A minibinder against GrpE from Ligilactobacillus equi

The starting design was a 79-residue minibinder that laid two helices against a largely helical surface of the GrpE protein from Ligilactobacillus equi. All structures and binding effects described here were computed, and none was measured.

Target sequence: MTDKYYRAEAEMANMTKRMKKEQEQILKYQGQDLIKEILPSLDNLNRALEIEVDDEASVQLKKGVEMVASGVENALKNHHVEKIASLGEKFDPTKHQAVQSVPVEDGQEADTIVQVFQDGYMLKDRVLRPAMVVVAQ

Starting design: DDEEFFDDILRQLLARVAPAIEFLKSKAKSSDDDDDKKIRRLFKIVATDAIDILKKLASRTDDDDMRRVVEKLERLANQ

The two are predicted to dock like this:
Amino acid sequence: MTDKYYRAEAEMANMTKRMKKEQEQILKYQGQDLIKEILPSLDNLNRALEIEVDDEASVQLKKGVEMVASGVENALKNHHVEKIASLGEKFDPTKHQAVQSVPVEDGQEADTIVQVFQDGYMLKDRVLRPAMVVVAQ
Amino acid sequence: DDEEFFDDILRQLLARVAPAIEFLKSKAKSSDDDDDKKIRRLFKIVATDAIDILKKLASRTDDDDMRRVVEKLERLANQ
Repeated sequence: MTDKYYRAEAEMANMTKRMKKEQEQILKYQGQDLIKEILPSLDNLNRALEIEVDDEASVQLKKGVEMVASGVENALKNHHVEKIASLGEKFDPTKHQAVQSVPVEDGQEADTIVQVFQDGYMLKDRVLRPAMVVVAQ
Repeated sequence: DDEEFFDDILRQLLARVAPAIEFLKSKAKSSDDDDDKKIRRLFKIVATDAIDILKKLASRTDDDDMRRVVEKLERLANQ
């Protein structure tokens, strides 16, 4: 076999390896753009759950809202889109965005998240949107 | 592939959203006082956002029956 033949086979093998790696990356994160477009609507569903209700009929209505919001989050979770752990966690600038800080209270550790303004989400190991949080400093 | 991925999410979500919308709509019609009007407004806002999610998912599916189901739910939520 000639040196040109071996060099051509090596080039084809390298191209195949690169194409396979690129396909794996596409498949790993497929759908992330649509998922990012859904998140604002999910935020609105979750915000509606913060409305206080006190009569039995209103409680049942709110339970229906919870079913819808929970259904969306469960469907996302089944496809590896998960909420970023935030409240009570240490601030992590790769996952969280501090939009406000408050003084550390007795018994609190510095750089602990004390409030979540907006949930963040990950697709597998990629942050789709950081959580917007309040940090104790 | 993309279509199969979004079709699966759409099917799971429809199974939960459709009964929830019908249930919420049924309960929202049961009274006419001002507090119930506020809750019906909240339901309409919530149903709108759930329908928006369904429509975005359906735009990526190759299933005409599922798209028609989503359109029917949208009409029901807007009544």

The binder's first helix ran from the target's Gly31 and His79, past Val72 and Val68, to Leu61. Its second helix ran back from Leu61, across the target's Leu45, Asn44 and Ser41, to Ile38 and Leu34. Each design below was made from the running best, and every substituted residue is the binder's.

1. With serine in place of Ile9, the predicted strength of binding shrank. Ile9 had packed against the target's His79, and the variant could not be placed with confidence. A small polar side chain probably covered the histidine ring poorly.

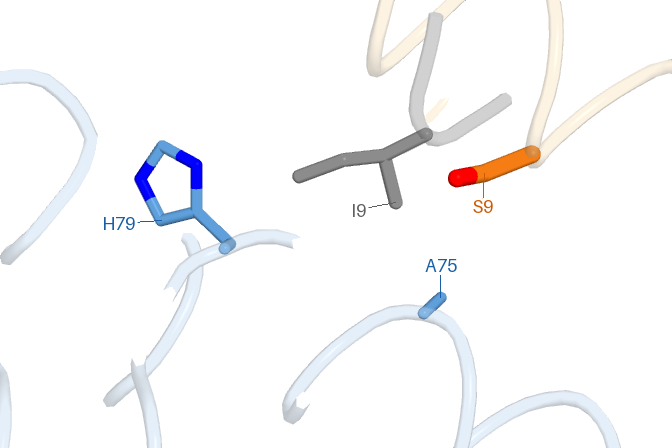
Serine in place of Ile9 near the target's Ala75 and His79, with the old side chain gray, the new one orange and target residues blue. The close-ups each come from a single predicted structure, whose polar contacts are dashed; the text follows the consensus of the predictions, so the two can differ.

2. Given tyrosine in place of Phe23 and methionine in place of Ile53, the binder was predicted to bind less strongly. Phe23 had rested on the target's Gln60, and Ile53 on its Ile38, Ser41 and Val72. No reliable pose emerged, and the two effects could not be separated.

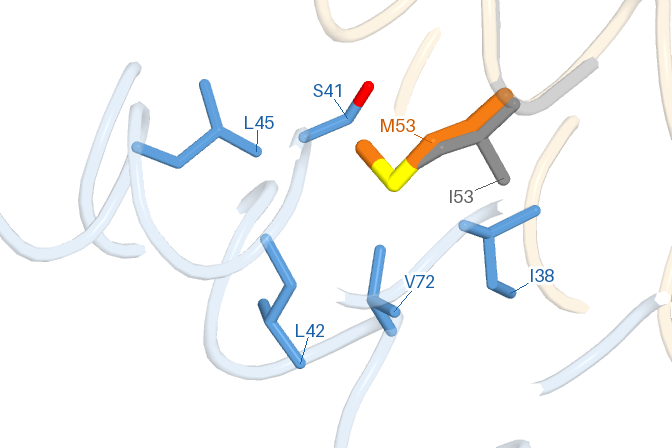
Methionine in place of Ile53, with the target's Ile38, Ser41, Leu42, Leu45 and Val72.

3. Alanine in place of Val17 was detrimental to modelled binding. The valine had packed on the target's Val68. The variant's position was uncertain, but a lone methyl group presumably left that hydrophobic contact underfilled.

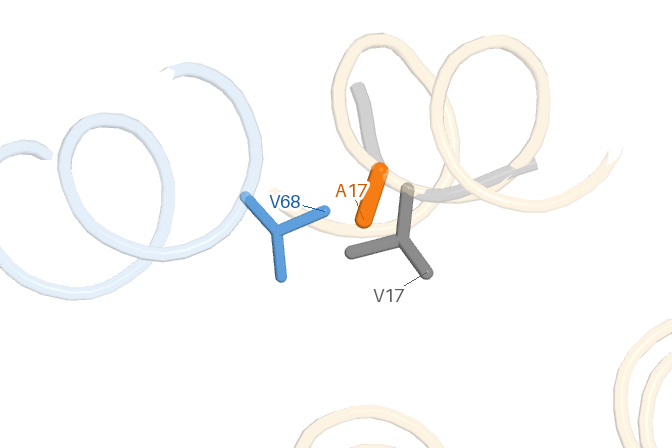
Alanine in place of Val17, beside the target's Val68.

4. Tyrosine in place of Leu24, with lysine in place of Ala50, made the binder inferior to the running best in the prediction. Leu24 had met the target's Leu61, while Ala50 had grazed its Leu45 and Val68. With no dependable pose, either a bulky ring or a charge among aliphatic side chains could have been responsible.

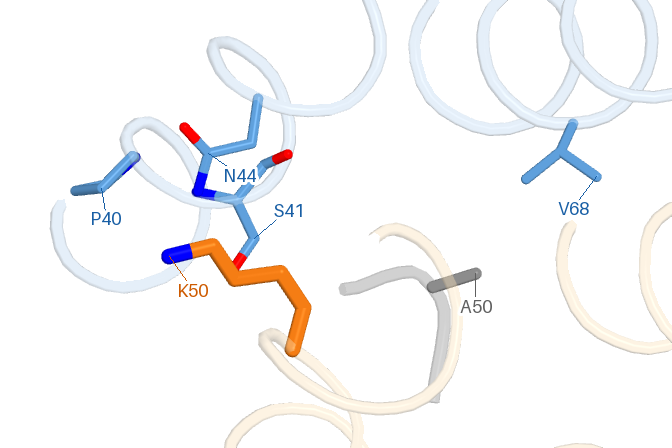
Lysine in place of Ala50, laid onto the earlier pose near the target's Pro40, Ser41, Asn44 and Val68.

5. Asparagine in place of Asp8 seemed neutral for computed binding. The aspartate had packed against the target's His79 and hydrogen-bonded to it, whereas the amide hardly reached it. Elsewhere, the binder's Lys38 gained a salt bridge to the target's Asp54, among other shifts that may have compensated. The starting design remained the running best.

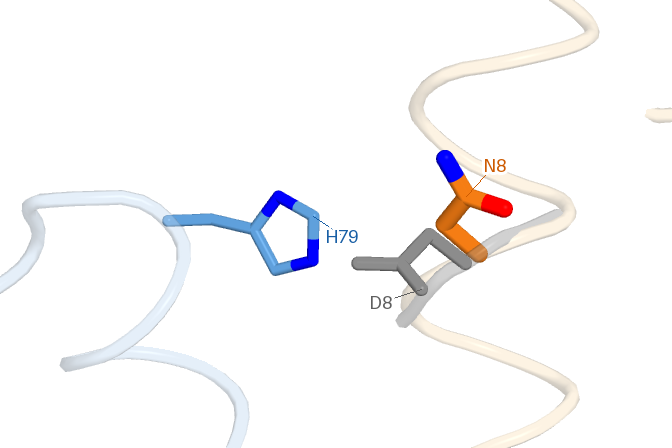
Asparagine in place of Asp8, beside the target's His79.

6. For serine in place of Asp2 and glutamate in place of Leu13, predicted binding was weaker than that of the running best. Asp2 had only brushed the target's Gln30 and Gly31, but Leu13 had packed on its Gly71 and Val72. Burying a carboxylate there seemed the likelier problem, though the pair was tested together and gave no trustworthy pose.

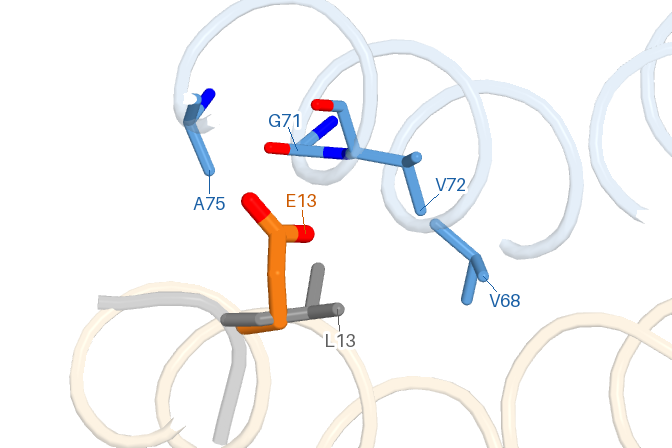
Glutamate in place of Leu13, laid onto the earlier pose near the target's Val68, Gly71, Val72 and Ala75.

7. With tryptophan in place of Phe5 and asparagine in place of Ile53, modelled binding weakened. Phe5 had lain against the target's Ile35 and His79, and Ile53 against a mostly hydrophobic patch. The complex was poorly defined, and both a larger ring and a buried amide were plausible liabilities.

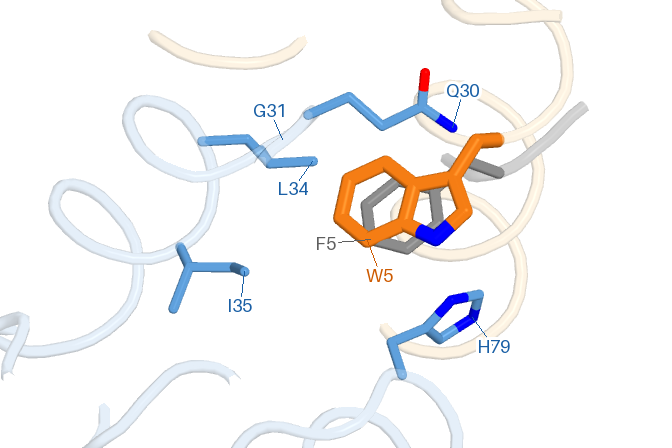
Tryptophan in place of Phe5, with the target's Gln30, Gly31, Leu34, Ile35 and His79.

8. Given tyrosine in place of Val17 and isoleucine in place of Ala20, the binder was expected to hold the target less strongly. Val17 had packed on the target's Val68, and Ala20 had just reached its Gly64 and Val68. No clear pose was found, perhaps because the added bulk held the helices away from the target.

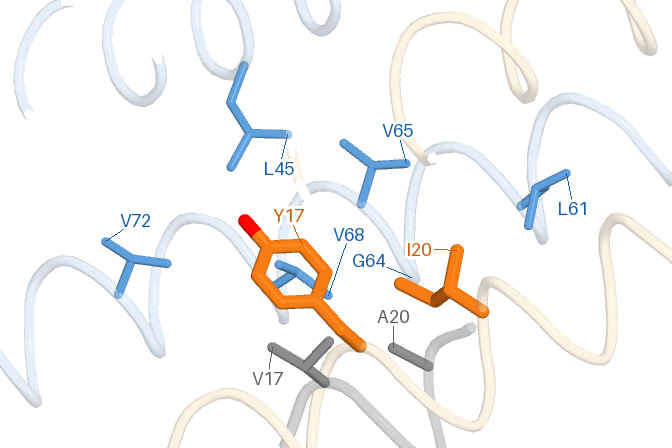
Tyrosine in place of Val17 and isoleucine in place of Ala20, facing the target's Leu61, Gly64, Val65, Val68 and Val72.

9. Glutamate in place of both Asp8 and Lys56 was detrimental to predicted binding. Asp8 had bonded to the target's His79, while Lys56 had lain along its Leu34 and Glu37, bonding to the latter's backbone. Reversing the charge beside Glu37 may have caused repulsion, but the pose was too uncertain to tell.

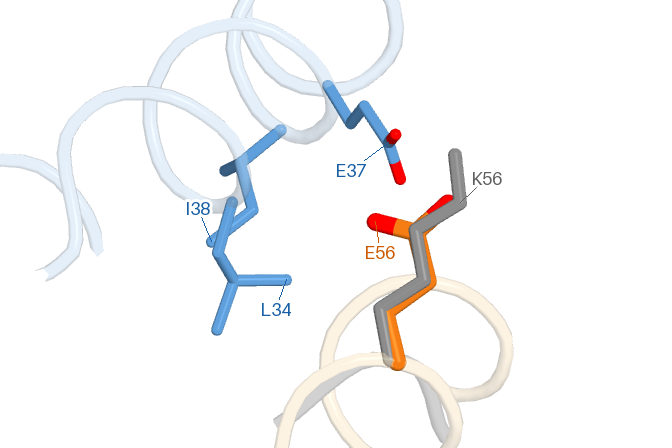
Glutamate in place of Lys56, with the target's Leu34, Glu37 and Ile38.

10. Tyrosine in place of Phe5, with methionine in place of Leu24, made the binder superior to the running best in the model. Tyr5 gave up packing on the target's Ile35 but stayed against His79 and hydrogen-bonded to its backbone, presumably through the new hydroxyl. The flexible Met24 kept the contact with the target's Leu61 and reached on to Gly64 and Val65. Either could have supplied the gain, and both were carried forward.

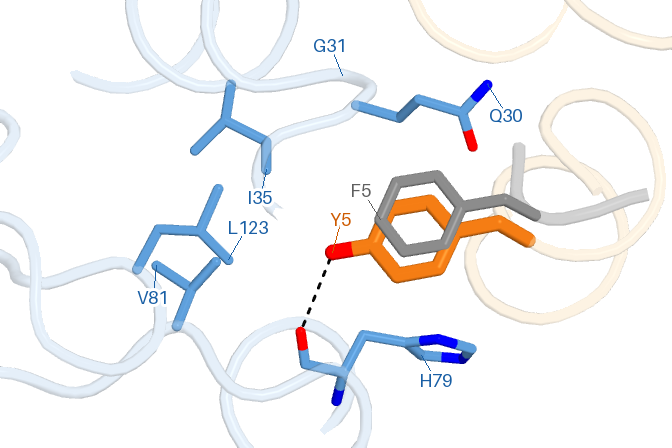
Tyrosine in place of Phe5, with the target's Gln30, Gly31, Ile35, His79, Val81 and Leu123.

11. Tyrosine in place of Asp49 seemed to help computed binding. Like the aspartate, it packed on the target's Ser41, Asn44 and Leu45, though the hydrogen bond to Asn44 and some neighboring packing were lost. A broad, uncharged ring probably suited the surface around Leu45 better than a carboxylate. This became the running best.

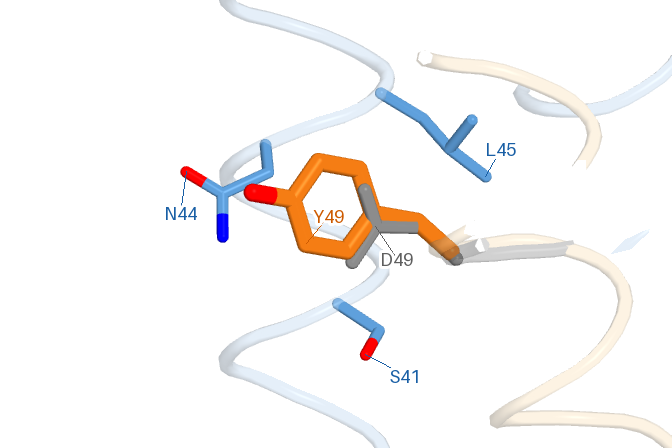
Tyrosine in place of Asp49, over the target's Ser41, Asn44 and Leu45.

12. For glutamate in place of Asp2 and serine in place of Asp8, predicted binding was far stronger than that of the running best. Where Asp2 had scarcely made contact, Glu2 packed on the target's Gln30 and formed a backbone hydrogen bond with it. Ser8 preserved the packing and hydrogen bond to the target's His79 without a charge. The binder's Phe6, Gln12 and Arg16 also gained contacts with the target's Ile35, Ala75 and Ser70, respectively, suggesting a better-seated first helix. Both substitutions were kept.

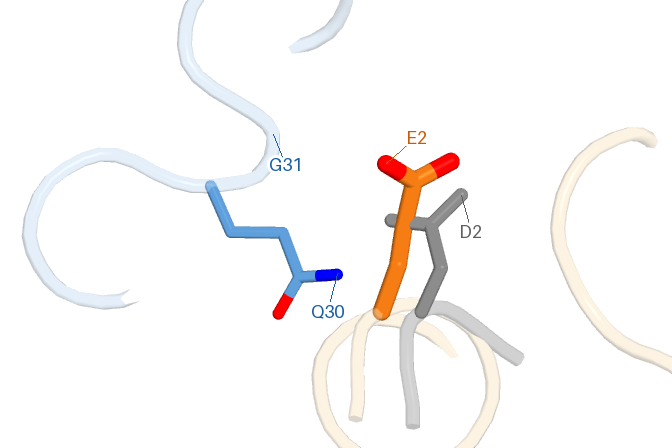
Glutamate in place of Asp2, beside the target's Gln30 and Gly31.

13. With asparagine in place of Asp1 and methionine in place of Ile53, the modelled strength of binding fell sharply. The first residue stayed at the fringe of the target's Gln30, and Met53 added the target's Leu45 to the isoleucine's contacts. However, the first helix lost contacts with the target's Gln30, Ala75 and Ser70. The longer side chain may have shifted the binder, although it was never tested alone.

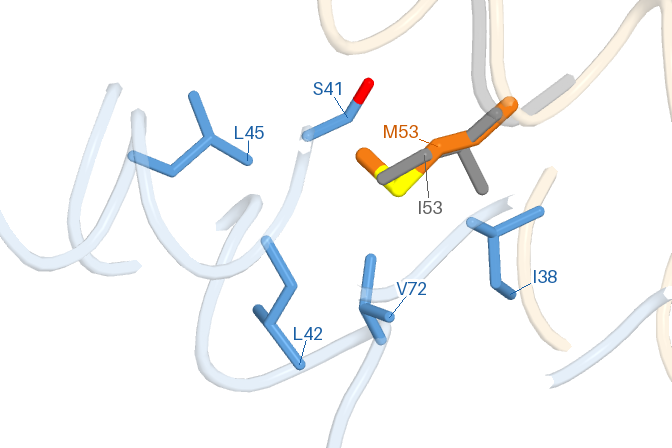
Methionine in place of Ile53, among the target's Ile38, Ser41, Leu42, Leu45 and Val72.

14. Given tyrosine in place of Glu2 and methionine in place of Lys56, the binder was predicted to bind much less strongly. Tyr2 still packed on the target's Gln30 but lacked the backbone hydrogen bond. Met56 lay against the target's Glu37 and Ile38, losing Leu34 and the bond to Glu37's backbone. Either lost polar interaction might have mattered.

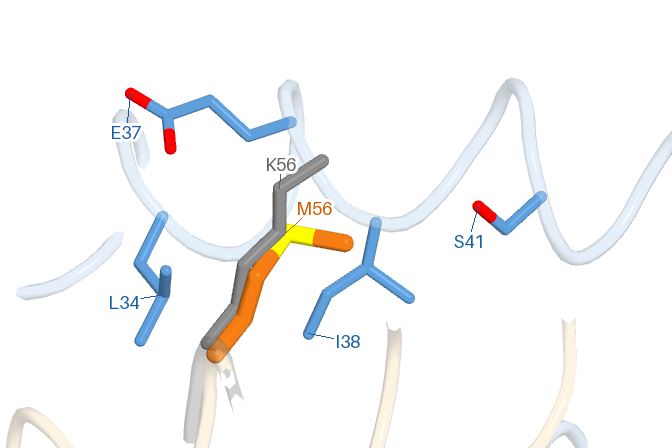
Methionine in place of Lys56, with the target's Leu34, Glu37, Ile38 and Ser41.

15. Tryptophan in place of Phe6, with threonine in place of Tyr49, was highly detrimental to computed binding. Phe6 had fitted against the target's Gly31, Leu34 and Ile35, and Tyr49 had covered its Ser41, Asn44 and Leu45. The variant had no well-defined pose, so crowding at the first site and lost coverage at the second both remained possible.

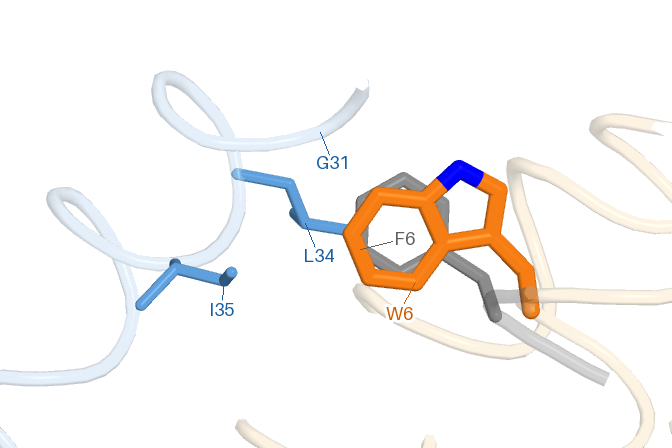
Tryptophan in place of Phe6, against the target's Gly31, Leu34 and Ile35.

16. Methionine in place of Phe6, with glutamate in place of Asp52, left the binder far inferior to the running best in the prediction. Met6 kept the target's Gly31 and Leu34 but lost Ile35, which the binder's Tyr5 picked up. Glu52 retained the hydrogen bond to the target's Ser41. These modest changes did not readily explain so large a drop.

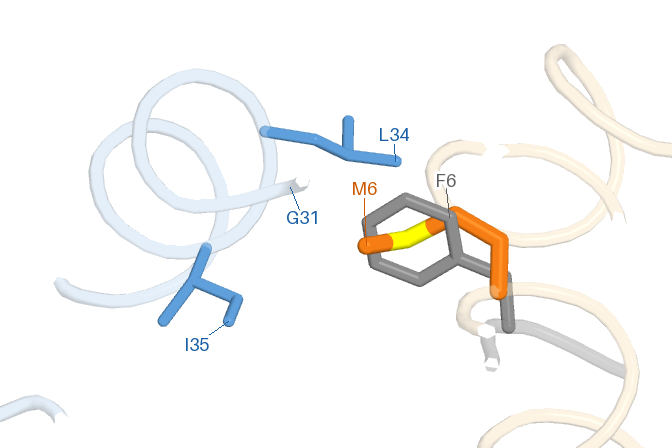
Methionine in place of Phe6, against the target's Gly31, Leu34 and Ile35.

17. Alanine in place of Glu2 seemed to hurt modelled binding badly. The backbone hydrogen bond to the target's Gln30 survived, but the packing against it vanished, as did the contacts that the binder's Phe6, Gln12 and Arg16 had gained in design 12. This lone substitution suggested that the glutamate side chain helped seat the whole first helix.

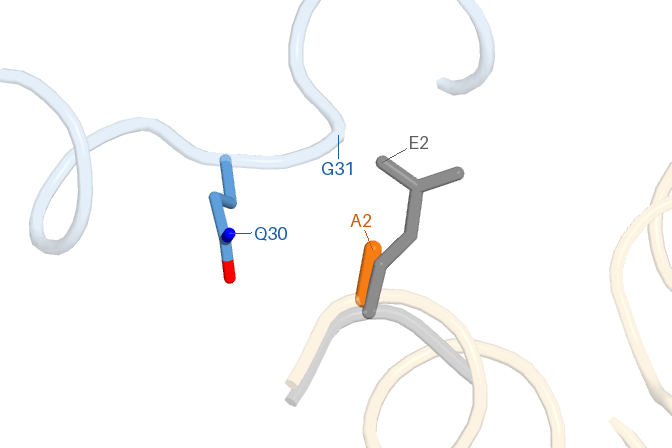
Alanine in place of Glu2, beside the target's Gln30 and Gly31.

18. For methionine in place of Leu13, predicted binding was stronger than that of the running best. The side chain stayed on the target's Val72 and traded Gly71 for Ala75. The binder's Val17, Ala20 and Phe23 gained packing on the target's Gly71, Val68 and Gly64, respectively, while its Arg16 lost the bond to Ser70. An unbranched hydrophobic chain apparently let the helix settle closer, and Met13 was carried forward.

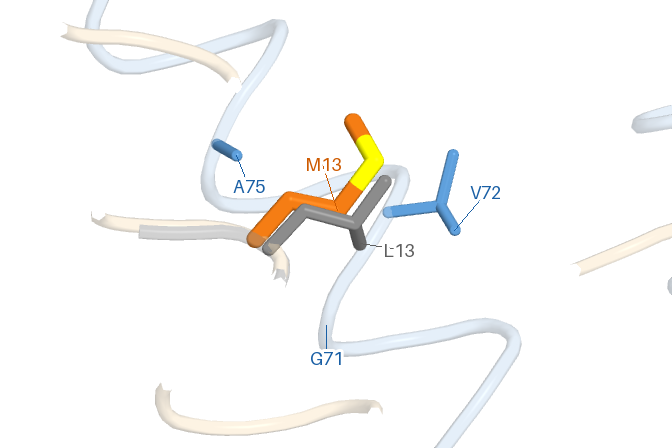
Methionine in place of Leu13, with the target's Gly71, Val72 and Ala75.

19. With arginine in place of Leu57, the computed strength of binding shrank greatly. By then the leucine made only glancing contact with the target's Leu34, yet the variant could not be docked reliably. That contact alone hardly accounted for the loss, and the charge may have disturbed a hydrophobic corner or the binder's own packing.

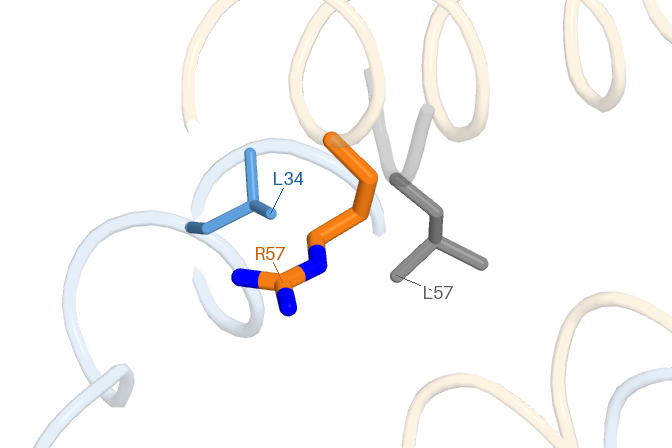
Arginine in place of Leu57, laid onto the earlier pose near the target's Leu34.

Design 18 was the best overall, carrying Glu2, Tyr5, Ser8, Met13, Met24 and Tyr49. Its interface was modelled with confidence, and its predicted binding was far stronger than at the start.

Final design: DEEEYFDSILRQMLARVAPAIEFMKSKAKSSDDDDDKKIRRLFKIVATYAIDILKKLASRTDDDDMRRVVEKLERLANQ

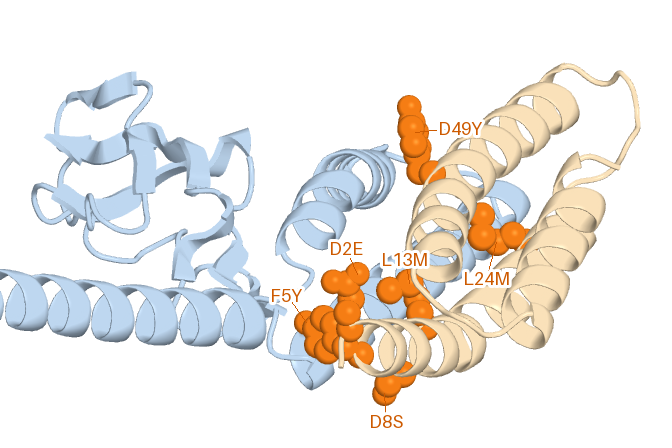
The whole final complex, with the target pale blue, the binder pale orange and side chains that differ from the start as orange spheres.

For this target, the predictions favored closely fitted hydrophobic side chains along the helix running from Leu61 to Ala75: the binder's methionines at 13 and 24, with valine at 17 and a small residue at 20. Around the target's His79, they favored isoleucine at binder position 9, a hydrogen-bonding tyrosine at 5 and serine at 8. Near the target's Gln30 and Leu34, they favored glutamate at 2, although it was not a main contact in the final model, and phenylalanine at 6. On the binder's second helix, they favored tyrosine at 49 over the target's Leu45, isoleucine at 53 against its Ile38 and Val72, lysine at 56 and leucine at 57.

The clearest things to avoid, from single substitutions, were serine at binder position 9, alanine at 2 or 17, and arginine at 57. Paired substitutions argued more tentatively against charges at 13 and 50, an acid at 56, and larger rings at 5, 6, 17 and 24.